The target was a nuclear transport factor 2 family protein from Planococcaceae.

Target sequence: MPKCLHDTRKYSEAIQMEEKAKVEFFSKFNAAFFKGDQEFINNHVTEDVTWSIVGAEPVKGKQGLLDAAFGVADFSNMEYEIESVICSKGEAAVKGISRRNDDEGNVRNFCYCDMYTLEGEHSEKVKSIITFVIELNQQQQANSY

Starting binder sequence: SEEEAEAEAFIVKAIIIVFLLRLDVDAAMRELAQGPSPAVDRKFRRLRRKLRKILREVKEMQKKHPGDPELASLIREVREDLARLDRAQ

Folding the sequences together gives this model.
């Protein structure tokens, strides 16, 4: 029992360290869009990256992603909170909430999930981004705060 | 070519604009379902104006690139949203 317990503990600790590093990477990657950190995104996507918002045409290529995310979507005016990060091998899901004010000062709330695929399991370059986003009822979200 | 690069840059921009407008139309429809109001009327007018603007721009690009499936898809999406607003009024 002590021998088997120590072996299992070392294996489990190694898996937790590797998983923790991936969770930190994907959390940082997701947050970079909200922080306007174009340099971080530029350095951590492939040249042929795709960004597919479900319900829209895919955005293709690194320059396309940067133009779309930082030129048009402009996440930097949104508050956000990452609620969960789940990682397995070269894939991840990042779920969170975000909010911004409309032109009349009303709060708009969104629930999002971004799914990431790395170029390879040990790569630090994202090859694919799939985004699910749903706008929440403003009255319900305001009552919940 | 320079024309192809211009079209690709425009299409990327239009994809996001059209998607964000779809979210705004959906939100305006949900607000209307709770009852008509001057605020909803203002949102409908603003959205119709924005949808018409992007529709004109995508159509102009389509003239330069006839048969482009992404431009055709964007036109269909914008027309659908305009029709939704028109039917709700």
């Amino acid at each position: 029992m002590p021998k088997c317990l120590h072996d299992t503990r070392k294996y489990s600790e190694a898996i937790q360290m590797e998983e923790k590093a991936k969770v930190e990477f994907f959390s940082k990657f997701n947050a970079a869009f909200f922080k306007g950190d174009q340099e971080f995104i530029n350095n951590h996507v492939t040249e042929d990256v795709t960004w597919s918002i479900v319900g829209a045409e895919p955005v293709k290529g690194k320059q396309g992603l940067l133009d779309a995310a930082f030129g048009v979507a402009d996440f930097s005016n949104m508050e956000y909170e990452i609620e969960s990060v789940i990682c397995s091998k070269g894939e991840a899901a990042v779920k969170g909430i975000s909010r911004r004010n409309d032109d009349e000062g009303n709060v708009r709330n969104f629930c999002y999930c971004d799914m990431y695929t790395l170029e390879g399991e040990h790569s630090e370059k994202v090859k694919s981004i799939i985004t699910f986003v749903i706008e929440l009822n403003q009255q319900q979200q305001a009552n919940s705060y | 070519s320079e024309e192809e690069a211009e079209a690709e840059a425009f299409i990327v921009k239009a994809i996001i604009i059209v998607f964000l407008l779809r979210l705004d139309v959906d939100a305006a429809m949900r607000e209307l379902a709770q009852g008509p109001s001057p605020a909803v009327d203002r949102k409908f007018r603003r959205l119709r104006r924005k949808l018409r603007k992007i529709l004109r721009e995508v159509k102009e690009m389509q003239k330069k690139h006839p048969g482009d499936p992404e431009l055709a898809s964007l036109i269909r999406e914008v027309r659908e949203d305009l029709a939704r607003l028109d039917r709700a009024q």

All structures and changes in binding came from a computational model of the interface, and none was measured.

The first trial made the substitution E2D in helix 1 of the starting binder, our initial template, where E2 had no lasting contact with the target. The predicted effect on affinity was detrimental. The shorter aspartate made no lasting contact either, so the contacts did not explain the loss.

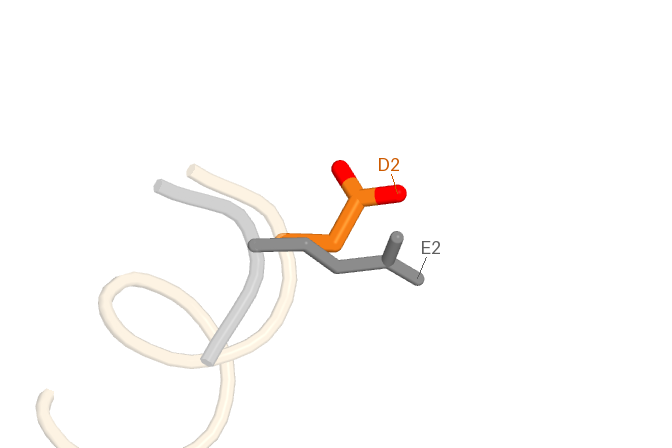
Binder substitution E2D, with the old side chain in gray and the new in orange; target residues, blue in close-ups, were too distant to draw. The close-ups each come from a single predicted structure, whose polar contacts are dashed; some don't hold up in repeat predictions, and the text doesn't count them.

Trial 2 tried R30K, at a helix 1 arginine that formed a salt bridge with target E135. Per the model, it probably impaired recognition of the target severely. The variant could not be placed reliably. Lysine kept the charge, so arginine's reach or its forked hydrogen-bonding tip may have mattered.

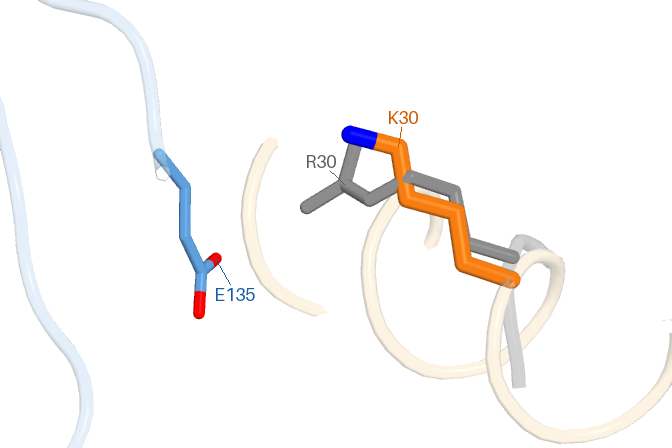
Binder substitution R30K beside target E135.

Trial 3 made D24S, also in helix 1, where the aspartate paired with target R108. This variant was predicted to be a far worse binder than the template. No dependable binding arrangement emerged, plausibly because a neutral serine could not replace the salt bridge.

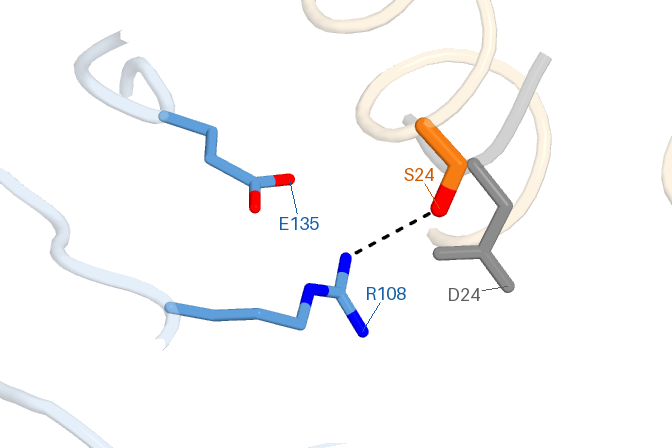
Binder substitution D24S with target R108 and E135.

Trial 4 brought I16M to a helix 1 isoleucine nestled against target W51, A68, V72 and A73. The computed effect on binding was strongly negative. Methionine kept those neighbors and also reached target I53, but its flexible chain probably fitted this hydrophobic patch less well than the branched isoleucine.

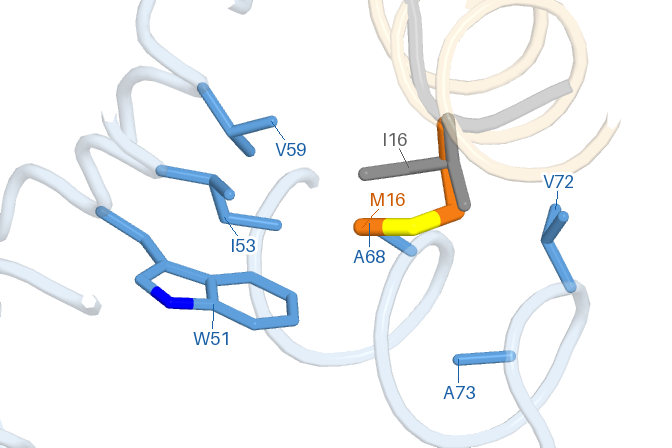
Binder substitution I16M among target W51, I53, A68, V72 and A73.

Trial 5 combined I16M, at that same patch, with E3D, at a helix 1 position with no regular target partner. The expected effect on affinity was highly detrimental. The binder's placement became uncertain, and since I16M had already done badly alone, E3D could not be judged.

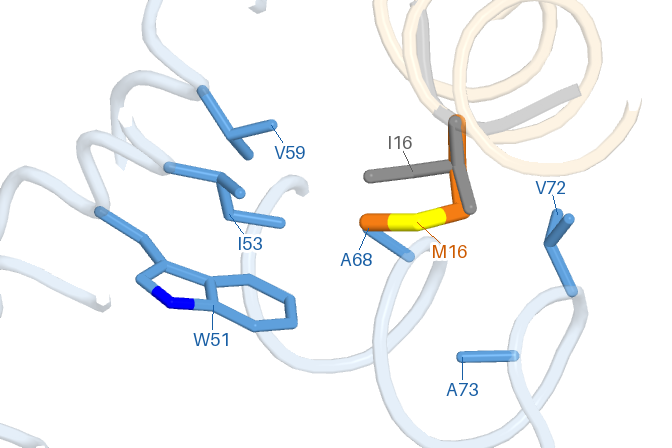
Binder substitution I16M, from the paired variant, near target W51, A68 and V72.

Trial 6 paired R30K with R42H in helix 2, changing the arginines that bridged to target E135 and E104, respectively. According to the model, recognition probably suffered greatly. There was no trustworthy complex to inspect. Histidine, being mostly neutral, may have weakened the second bridge, but R30K alone could have accounted for the result.

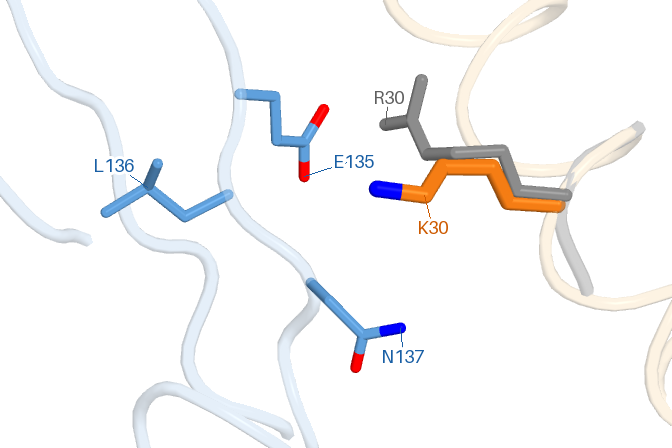
Binder substitution R30K, overlaid on the template's pose, with target E135, L136 and N137.

Trial 7 made A9S and A27K in helix 1. Binder A9 had no consistent target contact, while A27 just grazed target R108 and E135. The variant was a better predicted binder and became the template. S9 still had no partner, K27 lay against target R108 despite their shared positive charge, and binder S73 gained packing with target E57. The extra packing may have outweighed the repulsion, but neither substitution was tested alone.

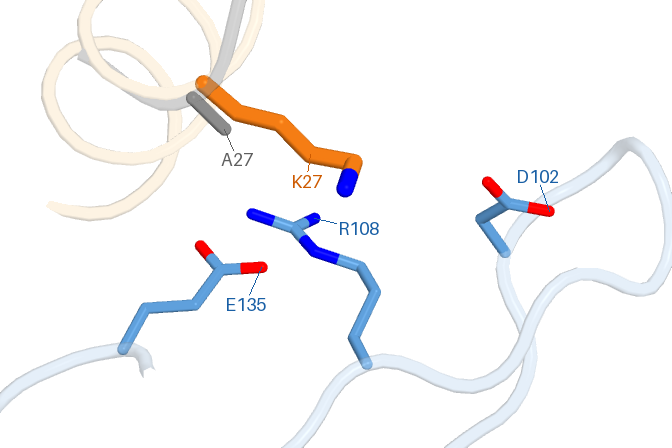
Binder substitution A27K with target D102, R108 and E135.

Trial 8 introduced D24E into this new template, at the aspartate that bridged to target R108. Its modelled effect on binding was sharply negative. The variant found no convincing position on the target. With the charge unchanged, the extra methylene group presumably put the carboxylate out of place.

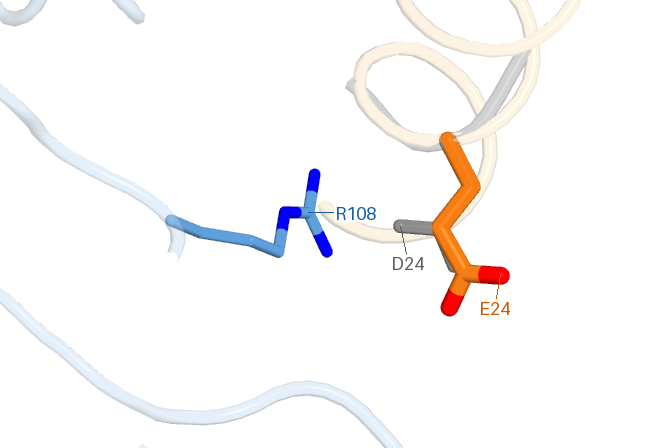
Binder substitution D24E, overlaid on the template's pose, beside target R108.

Trial 9 joined I15H in helix 1 to S73K in helix 3. Both original residues leaned on target E57, and the serine also hydrogen-bonded to it. The predicted effect on affinity was very detrimental. The new contacts could not be established. A polar ring may have suited position 15 poorly, though the two substitutions could not be separated.

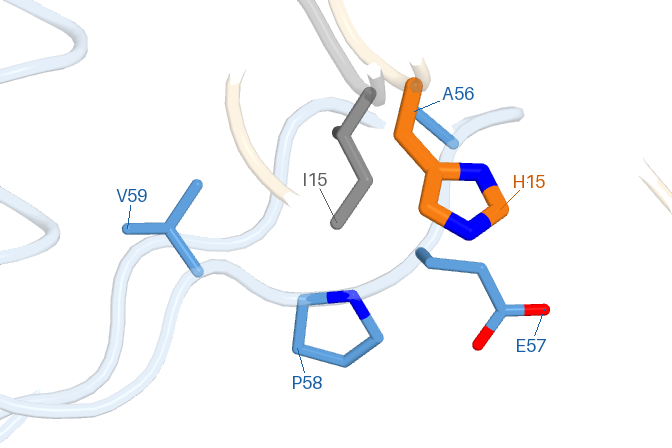
Binder substitution I15H near target A56, E57, P58 and V59.

Trial 10 combined S73K, again opposite target E57, with I16V, at the isoleucine touching target W51, A68, V72 and A73. Per the model, the pair probably impaired recognition badly. Binder K73 formed a salt bridge with target E57, as did binder K50 with target D103, but the smaller V16 no longer reached W51. Binder V12 also lost target A68, and binder R30 lost its bridge to E135. The new charge pairs apparently could not make up for those losses.

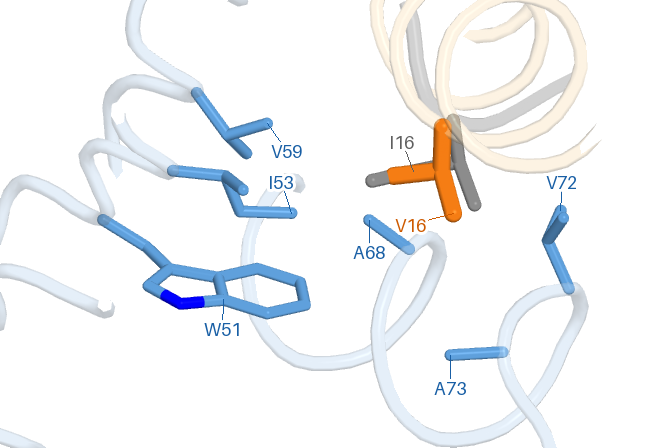
Binder substitution I16V among target W51, A68, V72 and A73.

Trial 11 made L20Y and E77L. In helix 1, L20 only brushed target V72, and in helix 3, E77 sat near the similarly charged target E57. The variant was expected to bind far worse than the template. Its docking was unresolved. The bulky tyrosine may have crowded the interface and masked any benefit from removing the repulsion.

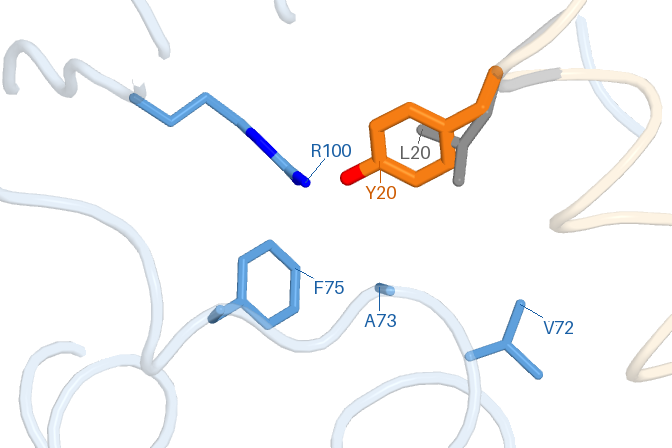
Binder substitution L20Y, overlaid on the template's pose, with target V72, A73, F75 and R100.

Trial 12 reversed a charge with K27E, at the lysine resting against target R108. The computed effect on binding was strongly negative, and no reliable complex formed in the prediction. An acid might have seemed a natural partner for R108, but target D102 and E135 were also nearby and may have repelled it.

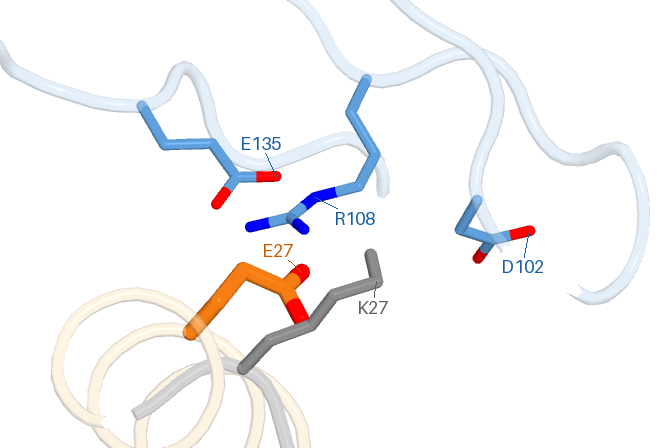
Binder substitution K27E with target D102, R108 and E135.

Trial 13 made E70Q in helix 3, where the glutamate lay close to another acid, target E57. The predicted effect on affinity was beneficial, and the substitution was carried forward. Q70 hydrogen-bonded to the backbone of target P58, and binder I15 gained contact with target V59. The amide likely relieved repulsion while supplying a hydrogen-bond donor that the carboxylate lacked.

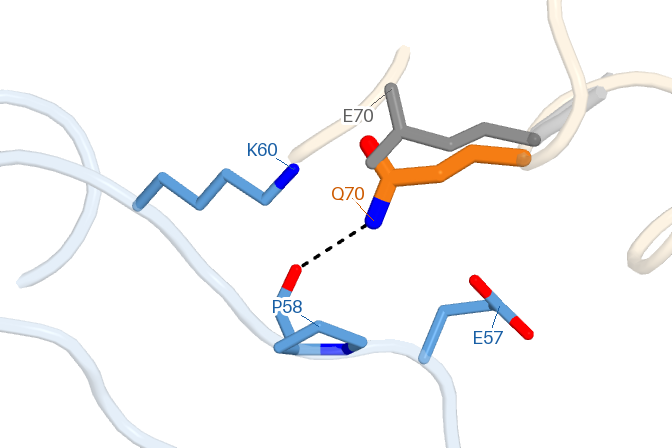
Binder substitution E70Q near target E57, P58 and K60.

Trial 14 combined K27W and Q70T. In this template, K27 only skimmed target D102, R108 and E135, while Q70 held its bond to target P58. Per the model, recognition probably stayed about the same, and the template was kept. W27 lay against target D102, N106 and R108, whereas T70 touched target E57 and gave up the backbone bond. A gain at one site may have offset a loss at the other.

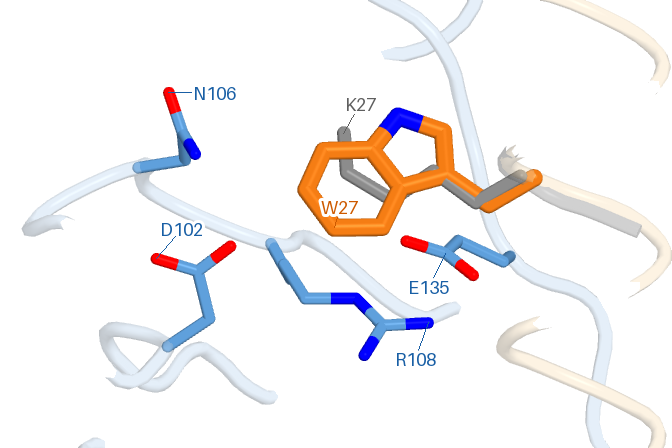
Binder substitution K27W with target D102, N106, R108 and E135.

Trial 15 tried K43T, at a helix 2 lysine with no persistent target contact. The variant was predicted to be about as good a binder as the template and was not retained. Threonine did not engage the target either, which probably explained the indifference.

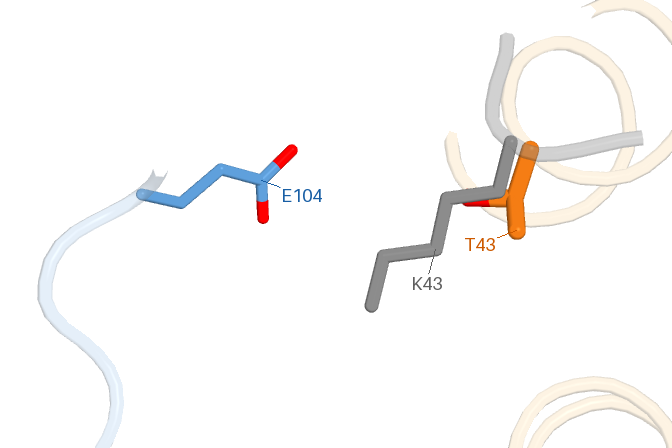
Binder substitution K43T with target E104.

Trial 16 made I15Y, where the isoleucine rested on target E57 and V59. The modelled effect on binding was heavily negative. The binder had no clear placement, just as in the variant with histidine here, suggesting that this spot accommodated a branched aliphatic chain better than a ring.

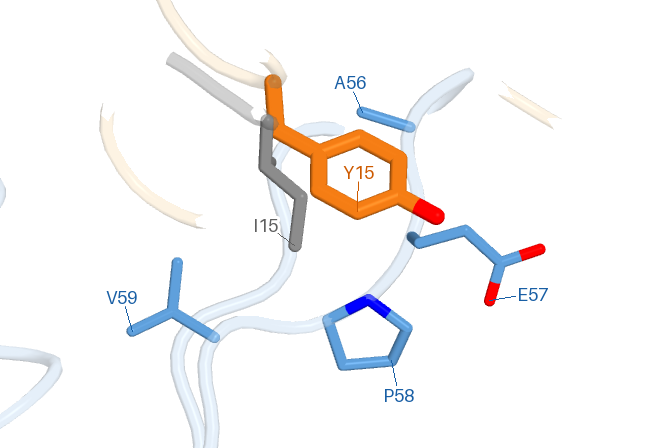
Binder substitution I15Y near target A56, E57, P58 and V59.

Trial 17 tested I16L, again at the isoleucine against target W51, A68, V72 and A73. The expected effect on affinity was detrimental. Leucine kept the other contacts but lost A73. Because the two side chains were the same size, the position of the branch seemed to matter, in keeping with the methionine and valine variants' apparent problems of fit.

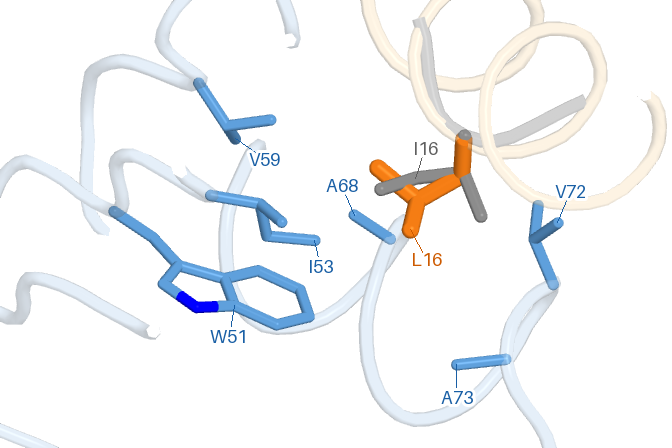
Binder substitution I16L among target W51, A68, V72 and A73.

Trial 18 made D24Q, at the salt-bridge partner of target R108. By the model's account, recognition was probably much impaired, and the bound geometry was left in doubt. Taken with serine and glutamate, this suggested that the position needed both a negative charge and aspartate's short reach.

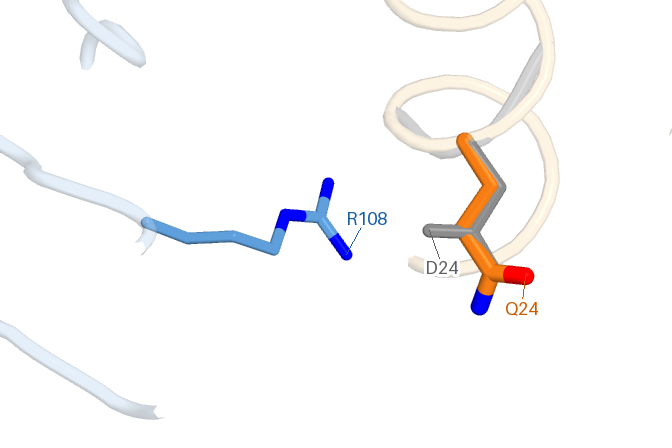
Binder substitution D24Q, overlaid on the template's pose, beside target R108.

Trial 19 made V12A in helix 1, where the valine pressed against target V59, G64 and A68. The variant was predicted to be a better binder than the template and replaced it. A12 touched only G64, but binder S9 now hydrogen-bonded to target D67, binder K13 also met D67, and binder I16 reached target V59. The smaller side chain probably let the helix settle closer to the target.

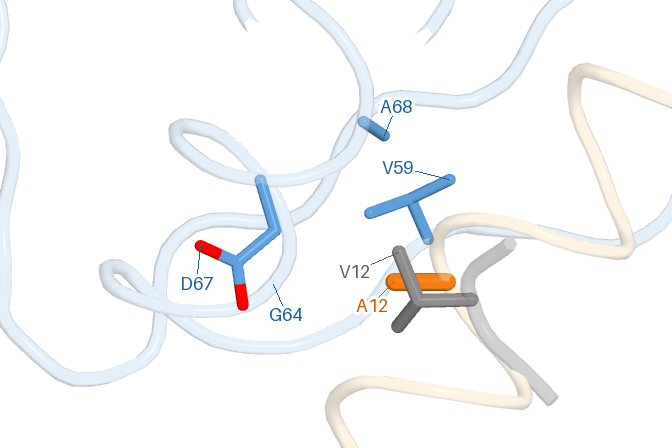
Binder substitution V12A with target V59, G64, D67 and A68.

The best design overall thus carried A9S, V12A, A27K and E70Q, and its predicted binding was far better than that of the start.

Final binder sequence: SEEEAEAESFIAKAIIIVFLLRLDVDKAMRELAQGPSPAVDRKFRRLRRKLRKILREVKEMQKKHPGDPQLASLIREVREDLARLDRAQ

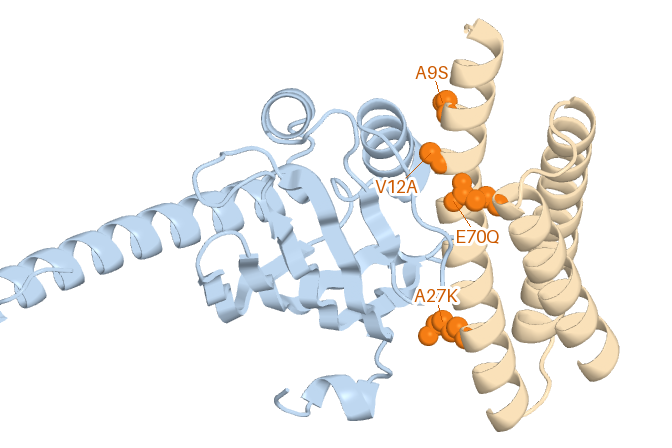
The final complex, with the target in pale blue, the binder in pale orange and the side chains that differed from the start as orange spheres.

So what did this target want from a binder? The predictions favored a closely fitted hydrophobic face on helix 1. That meant isoleucine at binder position 16 against target W51, V59, A68, V72 and A73, isoleucine at 15 against target E57 and V59, and a small alanine at 12 opposite target G64. Binder F19, never varied, covered target I53, A56 and V133.

Around that face, they favored aspartate at binder position 24 for target R108, a neutral hydrogen-bond donor at 70 for the backbone of target P58, and serines at 9 and 73, which bonded to target D67 and E57. Arginine was preferred to lysine at 30, although its salt bridge was absent from the final interface. The things to avoid were rings at 15, any reshaping of the side chain at 16, a longer or neutral residue at 24, and acids at 27 or 70, where the target had acids of its own nearby.